Researcher: How does a small helical binder grip a site where exposed nonpolar side chains, many on loops, lie among charged ones? It has to cover the greasy surface without stranding a charge away from water. The target is a glutaredoxin-dependent peroxiredoxin, and the minibinder has 64 residues.

Target sequence: MSTSPVPLPPLALTSLNGQPVSLAGFAGKPTVVNLWATWCPPCVREMPVMQQAQAANPDVNIVFVNQGEDAKAITSFLNRHSLTLRNVLLDPKRLTGAALGHSALPTTLFFDAQGKLAGTRIGELSQATLTQRLTSLRADSSQPQQLTSP

Starting binder: SREEREFKEFMEIFEGVNEEELLEYKRGYAKFAGLDDPEMKLMAKVFKKAFNKKMKQLKAEANQ

Folding the sequences together gives this model.
Amino acid sequence: MSTSPVPLPPLALTSLNGQPVSLAGFAGKPTVVNLWATWCPPCVREMPVMQQAQAANPDVNIVFVNQGEDAKAITSFLNRHSLTLRNVLLDPKRLTGAALGHSALPTTLFFDAQGKLAGTRIGELSQATLTQRLTSLRADSSQPQQLTSP
Amino acid sequence: SREEREFKEFMEIFEGVNEEELLEYKRGYAKFAGLDDPEMKLMAKVFKKAFNKKMKQLKAEANQ
């Protein structure tokens, strides 16, 4: 299976507060991009796990890129579920999914500190799987060995 | 079945929402409803069933 070194896309999105945010600007730290929507049951089920991971891993950018919804819908959802997330980005035209070649939700993409794709998870993440993926992502970010190992 | 599991999950998501919030879910989902993807078509079918059931419950509660 071929895994290409896809970069963090140079997409200018908008934060929940209306500030411009470039996905490519997260390079410099390991970055997790979560593609989600409020109506997506497995997305909703994984949010507490993702929230805990974001709080516990300040050395990793965990970025929640909403697919297709506006700020009102997202804010209402977060309040109803008592979620406090950082890096919630709007993508009402679904540009991120298109740029990365993914339309399924949830989809979680793991980028190393150099902004290169190191892994993809289609479907719901468990706490155990996320923890393992973050550990691997840190190792890749410190030693970008994307080709071979002895 | 998969449809039964997804229906239950949608109903869990809709738990405690009012009519306005339920309509917000429909608007967000509508962005995906036209995709020619078997998985999205199945999810659309199940969403529609769950939405209709929840809307009926909310309207019944409003009439009391």
């Amino acid at each position: 299976m071929s895994t290409s070194p896809v970069p963090l896309p140079p997409l200018a999105l908008t934060s929940l507060n209306g500030q411009p945010v470039s996905l490519a600007g997260f390079a410099g730290k390991p970055t997790v991009v979560n593609l989600w929507a409020t109506w997506c049951p497995p997305c909703v089920r994984e949010m507490p796990v993702m929230q805990q991971a974001q709080a516990a891993n300040p050395d990793v950018n965990i970025v929640f890129v909403n697919q297709g919804e506006d700020a009102k819908a997202i804010t209402s959802f977060l309040n109803r579920h008592s979620l406090t997330l950082r890096n919630v980005l709007l993508d009402p035209k679904r540009l991120t999914g298109a740029a990365l070649g993914h339309s399924a939700l949830p989809t979680t993409l793991f980028f190393d500190a150099q902004g290169k794709l190191a892994g993809t998870r289609i479907g719901e993440l468990s706490q155990a799987t996320l923890t393992q993926r973050l550990t691997s992502l840190r190792a890749d970010s410190s030693q970008p060995q994307q080709l071979t190992s002895p | 079945s998969r449809e039964e599991r997804e229906f239950k999950e949608f109903m869990e998501i809709f738990e405690g929402v009012n009519e306005e919030e339920l309509l917000e879910y429909k608007r967000g989902y509508a962005k995906f409803a036209g995709l020619d993807d078997p998985e999205m078509k199945l999810m659309a079918k199940v969403f529609k069933k769950a939405f209709n059931k929840k809307m009926k419950q909310l309207k019944a509660e409003a009439n009391q």

Modeller: We can compare each variant with the baseline, the best design up to that point. All the structures and binding effects here are computed predictions, and none is a laboratory measurement.

Researcher: What does Y29Q do, in the binder's second helix?

Modeller: The starting design has no reliable placement on the target, so Tyr29 has no contacts to describe. The variant is a better predicted binder and becomes the baseline. Gln29 rests against target Trp39, where a slimmer side chain may fit more easily than a ring.

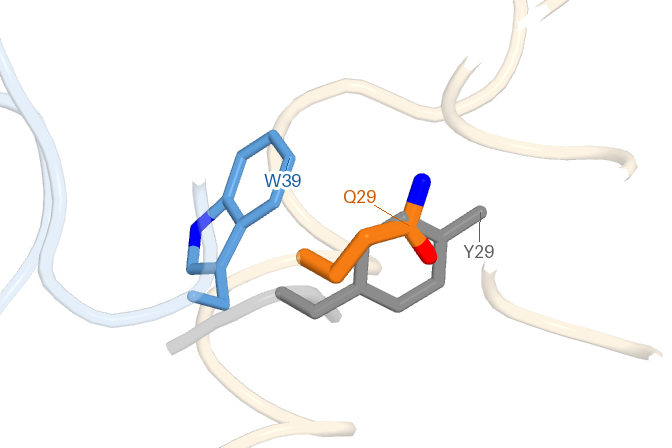
Y29Q beside target Trp39, with the old side chain gray, the new one orange and the target blue. In every panel, a dashed line is a polar contact in that particular model; the description keeps to bonds found in a majority of the models.

Researcher: In the same helix, Tyr25 lies against target Thr38 and Trp39 and hydrogen-bonds to Arg80. What about Y25L?

Modeller: The predicted effect is large and positive, so Leu25 joins Gln29 in the baseline. Leucine keeps the Thr38 and Trp39 contacts and gives up the hydrogen bond. Binder Val17 now meets target Arg80, and binder Glu21 hydrogen-bonds to target Ser76, suggesting that the smaller residue lets its neighbors settle in.

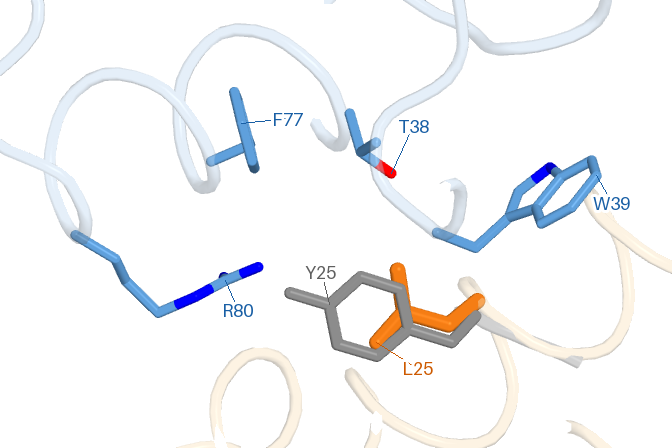
Y25L with target Thr38, Trp39, Phe77 and Arg80.

Researcher: Binder Glu20, also in the second helix, forms a salt bridge with target Lys72. How does E20L fare?

Modeller: It is a far poorer predicted binder, with no dependable docked arrangement. Leucine cannot pair with the lysine's positive charge, which probably accounts for the loss.

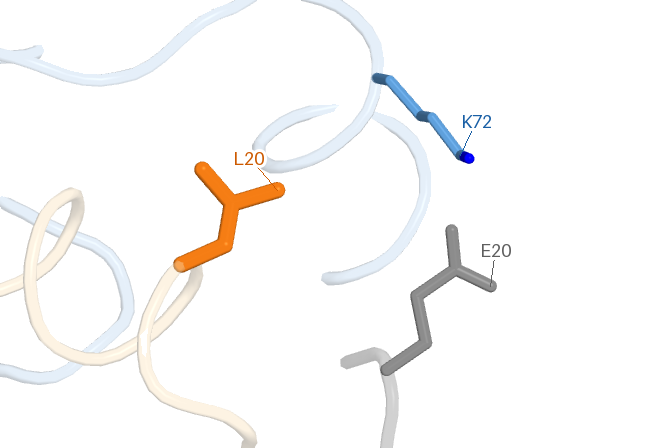
E20L overlaid on the baseline pose, near target Lys72.

Researcher: In the binder's first helix, Phe10 sits against target Trp39 and Pro41. What happens with F10D?

Modeller: The predicted effect is negative. Asp10 touches Pro41 but no longer Trp39, although binder Ile13 and Met40 gain contact with that tryptophan. A short, charged side chain seems a poor substitute for a ring on this nonpolar surface.

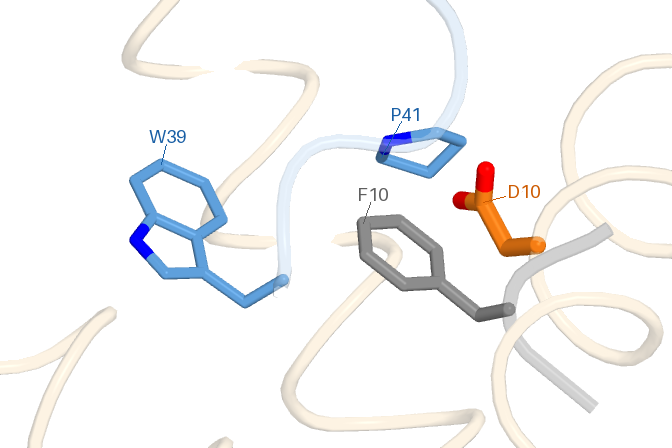
F10D with target Trp39 and Pro41.

Researcher: From the second helix, binder Phe32 contacts target Trp39, Gln67, Arg94 and Leu105. And F32R?

Modeller: That is a much poorer predicted binder, and its position on the target becomes uncertain. Arginine removes the aromatic ring and would bring positive charge near Arg94; either could contribute.

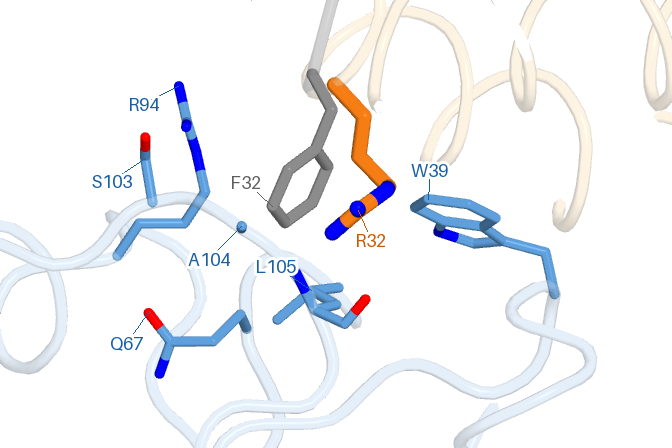
F32R overlaid on the baseline pose, among target Trp39, Gln67, Arg94 and Leu105.

Researcher: What if E20Y puts tyrosine in place of the glutamate that pairs with target Lys72?

Modeller: The predicted effect is strongly negative, leaving no trustworthy pose. Tyrosine can hydrogen-bond but, like leucine, is uncharged. Together the variants suggest that the negative charge matters here.

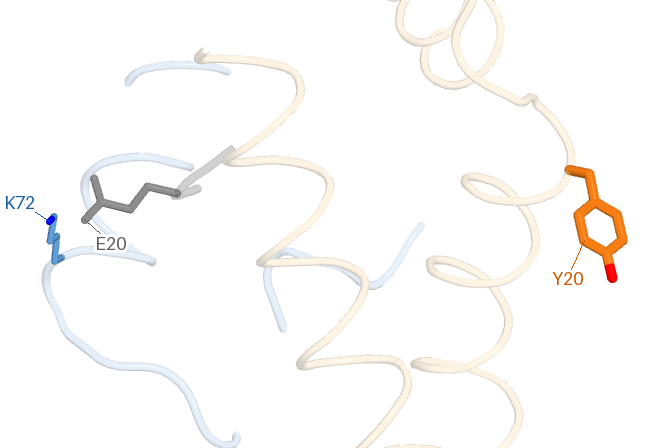
E20Y overlaid on the baseline pose, near target Lys72.

Researcher: Binder Ile13, in the first helix, nestles against target Pro41 and Val44. What does I13W do?

Modeller: It gives a far poorer predicted binder that cannot be placed with confidence. Tryptophan is also hydrophobic, so the likely trouble is fitting its bulky rings into a space suited to isoleucine.

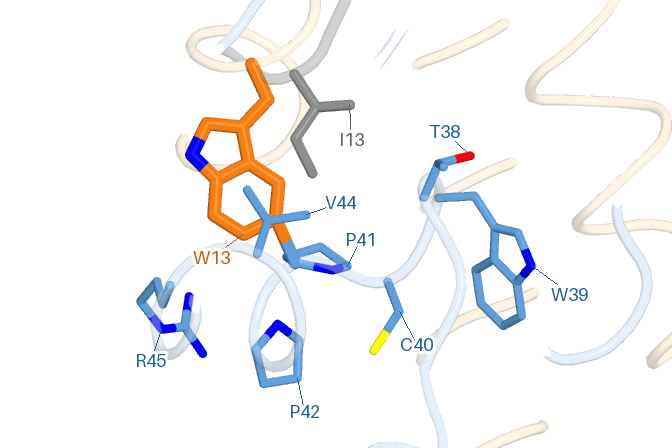
I13W with target Trp39, Pro41, Val44 and their neighbors.

Researcher: Asp37, in a binder loop, only grazes target Ala104. How about D37E?

Modeller: The predicted effect is large and negative, and no reliable complex emerges. That faint contact does not explain it. The charge is unchanged, so perhaps the loop's own shape depends on the shorter side chain.

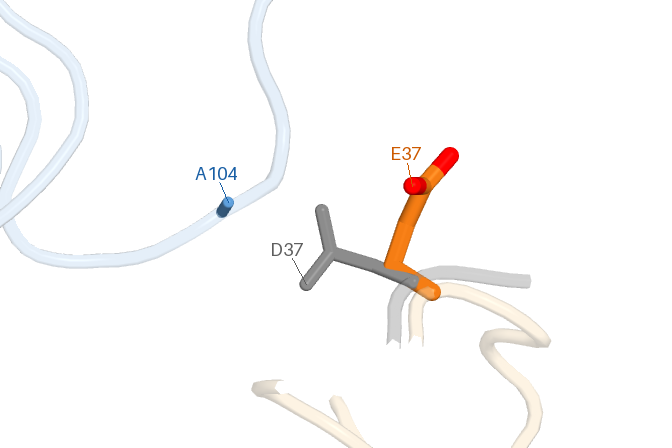
D37E overlaid on the baseline pose, near target Ala104.

Researcher: In the same loop, Leu35 leans on target Ser103. What comes of L35M?

Modeller: Predicted binding is about the same, and the baseline keeps leucine. Met35 also meets Ser103, so these similarly sized nonpolar residues appear to do the same job.

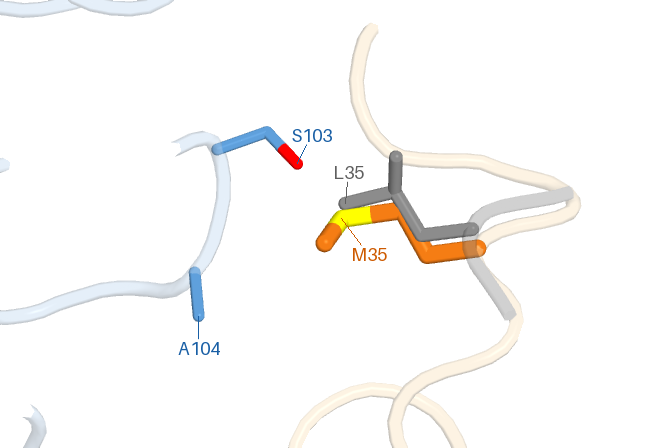
L35M with target Ser103 and Ala104.

Researcher: Met40, in the binder's third helix, touches target Ala104 and Leu105. What about M40Q?

Modeller: The variant is a much poorer predicted binder, without a well-defined pose. Glutamine has a similar reach, but its amide needs hydrogen-bond partners that those nonpolar side chains cannot offer. That mismatch is a plausible cause.

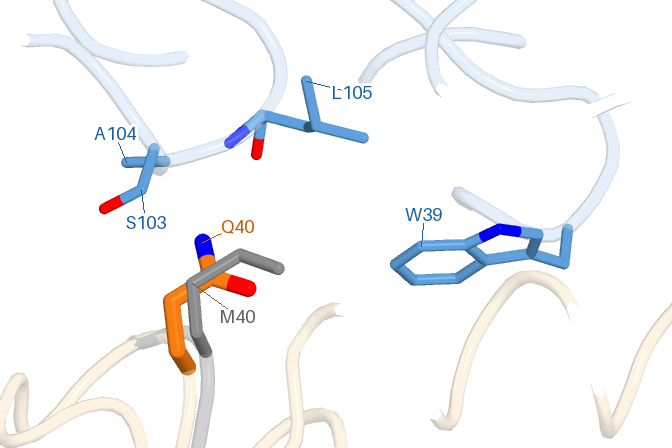
M40Q with target Trp39, Ser103, Ala104 and Leu105.

Researcher: Back at binder Phe10, against target Trp39 and Pro41, how does F10W compare?

Modeller: Its predicted effect is strongly negative, and the docking becomes uncertain. Aspartate at least retains a pose here, so excess bulk may be harder to accommodate than a missing ring.

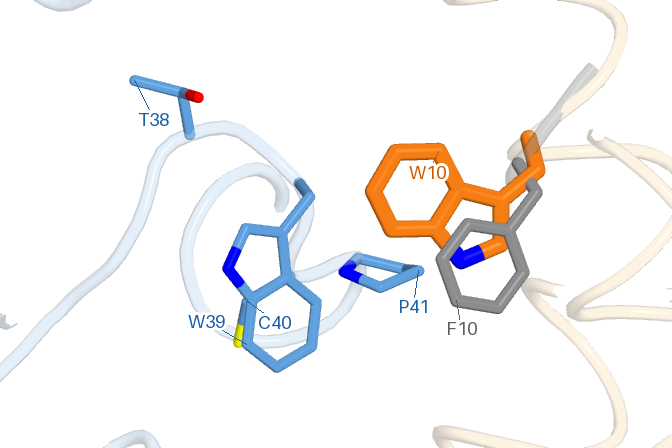
F10W overlaid on the baseline pose, with target Thr38, Trp39, Cys40 and Pro41.

Researcher: And F32V, replacing the binder ring that meets target Trp39, Gln67, Arg94 and Leu105?

Modeller: It is a far poorer predicted binder, with no settled placement. Being nonpolar is apparently not enough. Valine probably cannot reach across this patch, and its branching near the backbone is less suited to a helix.

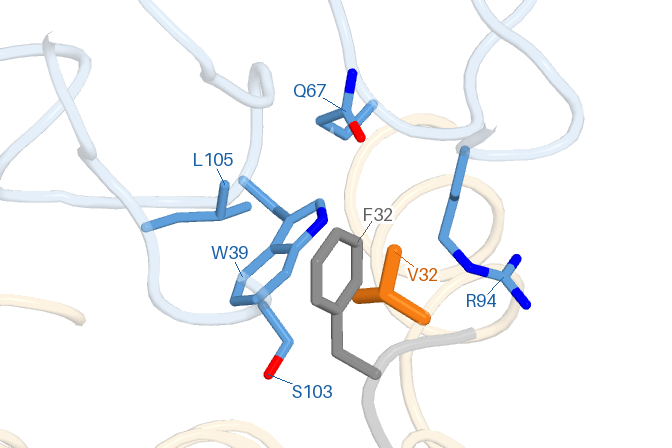
F32V among target Trp39, Gln67, Arg94 and Leu105.

Researcher: Binder Phe47 reaches target Trp39 from the third helix. What is the effect of F47D?

Modeller: The predicted effect is large and negative, with no pose reliable enough to show contacts. A charge here may be costly beside the tryptophan, or may disturb packing between the binder's own helices.

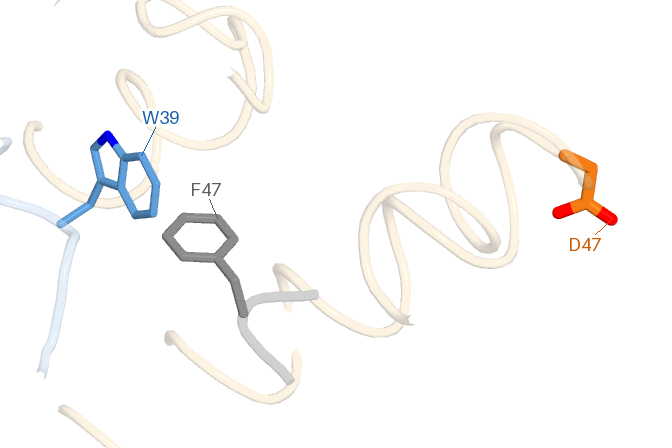
F47D overlaid on the baseline pose, beside target Trp39.

Researcher: Glu6, in the binder's first helix, lightly brushes target Pro41, Pro42 and Arg45. What does E6Y do?

Modeller: It makes a far better predicted binder, and the baseline becomes E6Y/Y25L/Y29Q. Tyr6 lies against Pro41, while binder Met43 loses its contacts with target Trp39, Cys40 and Pro41. Aromatic rings often sit favorably on proline, and that gain may outweigh what Met43 gives up.

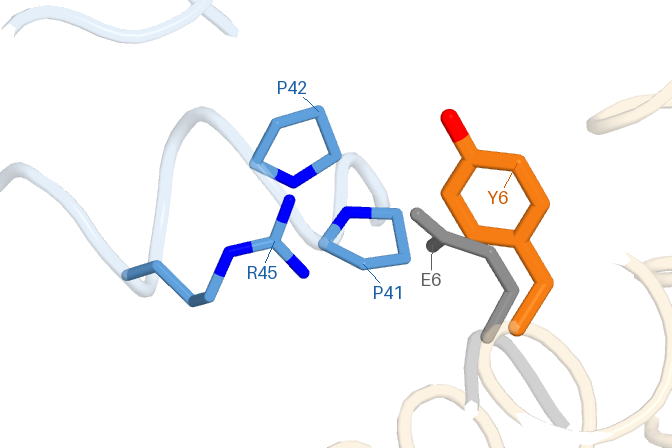
E6Y with target Pro41, Pro42 and Arg45.

Researcher: In this baseline, binder Phe47 only skims target Trp39. How does F47M fare?

Modeller: The predicted effect is roughly neutral, so phenylalanine stays. Met47 makes fuller contact with Trp39, but binder Glu24 loses its salt bridge to target Lys72, and binder Lys31 its hydrogen bond to the backbone of target Pro92. The gain and losses may cancel.

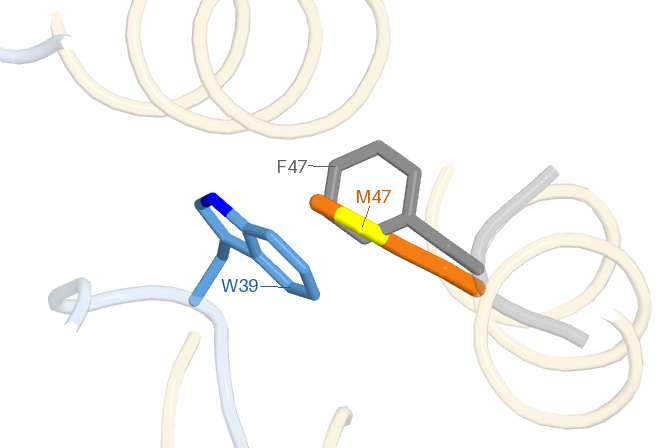
F47M beside target Trp39.

Researcher: Binder Phe32 still contacts target Trp39, Gln67, Arg94 and Leu105. What happens with F32N?

Modeller: The variant is a poorer predicted binder. Asn32 keeps Trp39 and hydrogen-bonds to the Gln67 backbone, but no longer reaches Arg94 or Leu105. Elsewhere, binder Glu24 gains packing against target Lys72 and the backbone of binder Gly28 hydrogen-bonds to Trp39, while binder Lys31 loses its bond to the backbone of target Gly68. The new polar contacts apparently cannot replace the ring's broad coverage. The drop is smaller than with arginine or valine, but the baseline differs too.

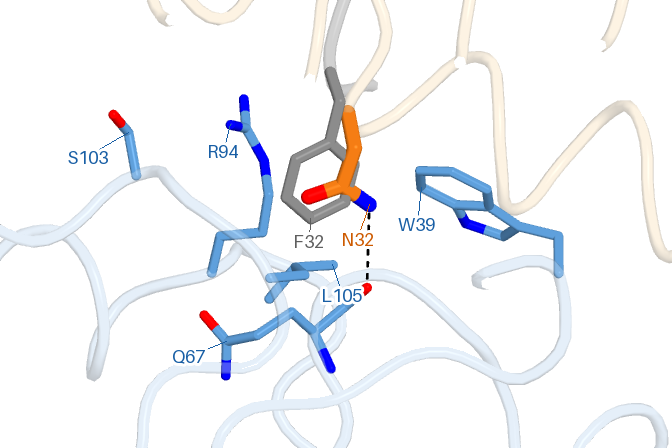
F32N among target Trp39, Gln67, Arg94 and Leu105.

Researcher: Binder Arg5, in the first helix, rests against target Arg45, bringing like charges close. What about R5D?

Modeller: Predicted binding is essentially unchanged, and Arg5 is retained. Asp5 makes no lasting contact with the target, so the charge reversal yields no steady salt bridge. Any relief from repulsion may be offset by lost packing.

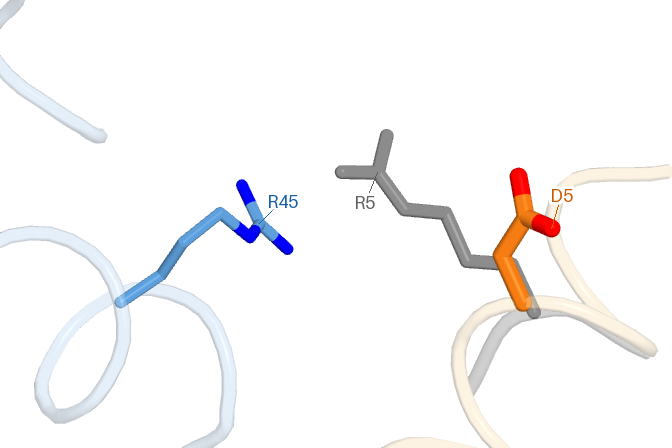
R5D near target Arg45.

Researcher: And F47R, where the binder's phenylalanine has that glancing contact with target Trp39?

Modeller: The predicted effect is strongly negative. Arg47 lies against Trp39, while the links from binder Glu24 to target Lys72 and binder Lys31 to target Pro92 disappear. Methionine shows the same changes without the penalty, so contacts alone do not explain this. Taken with the aspartate result, it suggests that the position tolerates neither charge.

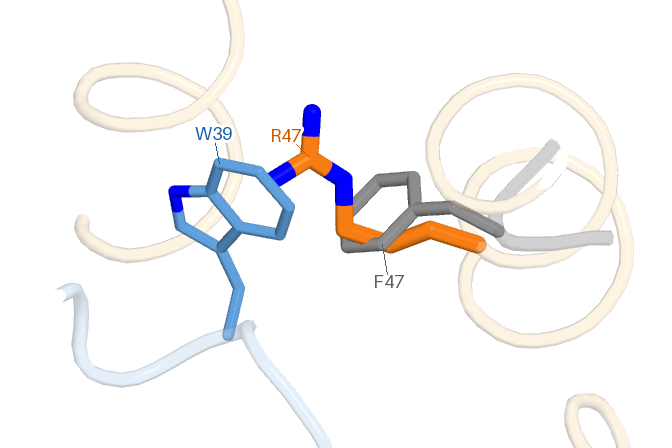
F47R beside target Trp39.

Researcher: Which design comes out best overall?

Modeller: E6Y/Y25L/Y29Q is a far better predicted binder than the start, with a confidently modelled interface.

Its sequence is: SREERYFKEFMEIFEGVNEEELLELKRGQAKFAGLDDPEMKLMAKVFKKAFNKKMKQLKAEANQ

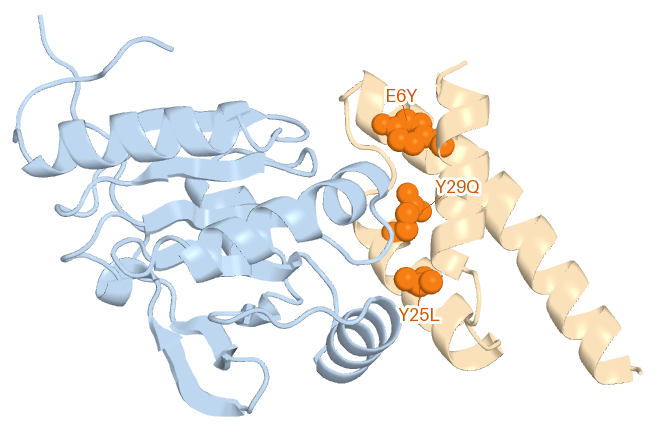
The whole complex, with the target pale blue, the binder pale orange and the E6Y/Y25L/Y29Q side chains as orange spheres.

Researcher: So what does this target want from a binder?

Modeller: The predictions favor closely fitted, mostly nonpolar cover over target Trp39 and Pro41. On the binder, that means aromatic Tyr6 and Phe10, medium-sized aliphatic Ile13 and Leu25, and slender, neutral Gln29. Binder Phe32 supplies a ring spanning from target Trp39 to Leu105, and binder Met40 offers a nonpolar chain to target Ala104 and Leu105. Nearby, they favor acidic partners for the target's basic residues, especially binder Glu20 for Lys72. Binder Glu21 and Glu24 also form salt bridges, with target Arg80 and Lys72 respectively, though no substitution tests them directly.

Within the binder, the predictions tolerate methionine at 35 or 47 and aspartate at 5, and favor keeping Asp37. They argue against tryptophan at 10 or 13, giving up the ring at 32, removing the charge at 20, making 40 polar, or placing charge at 10 or 47.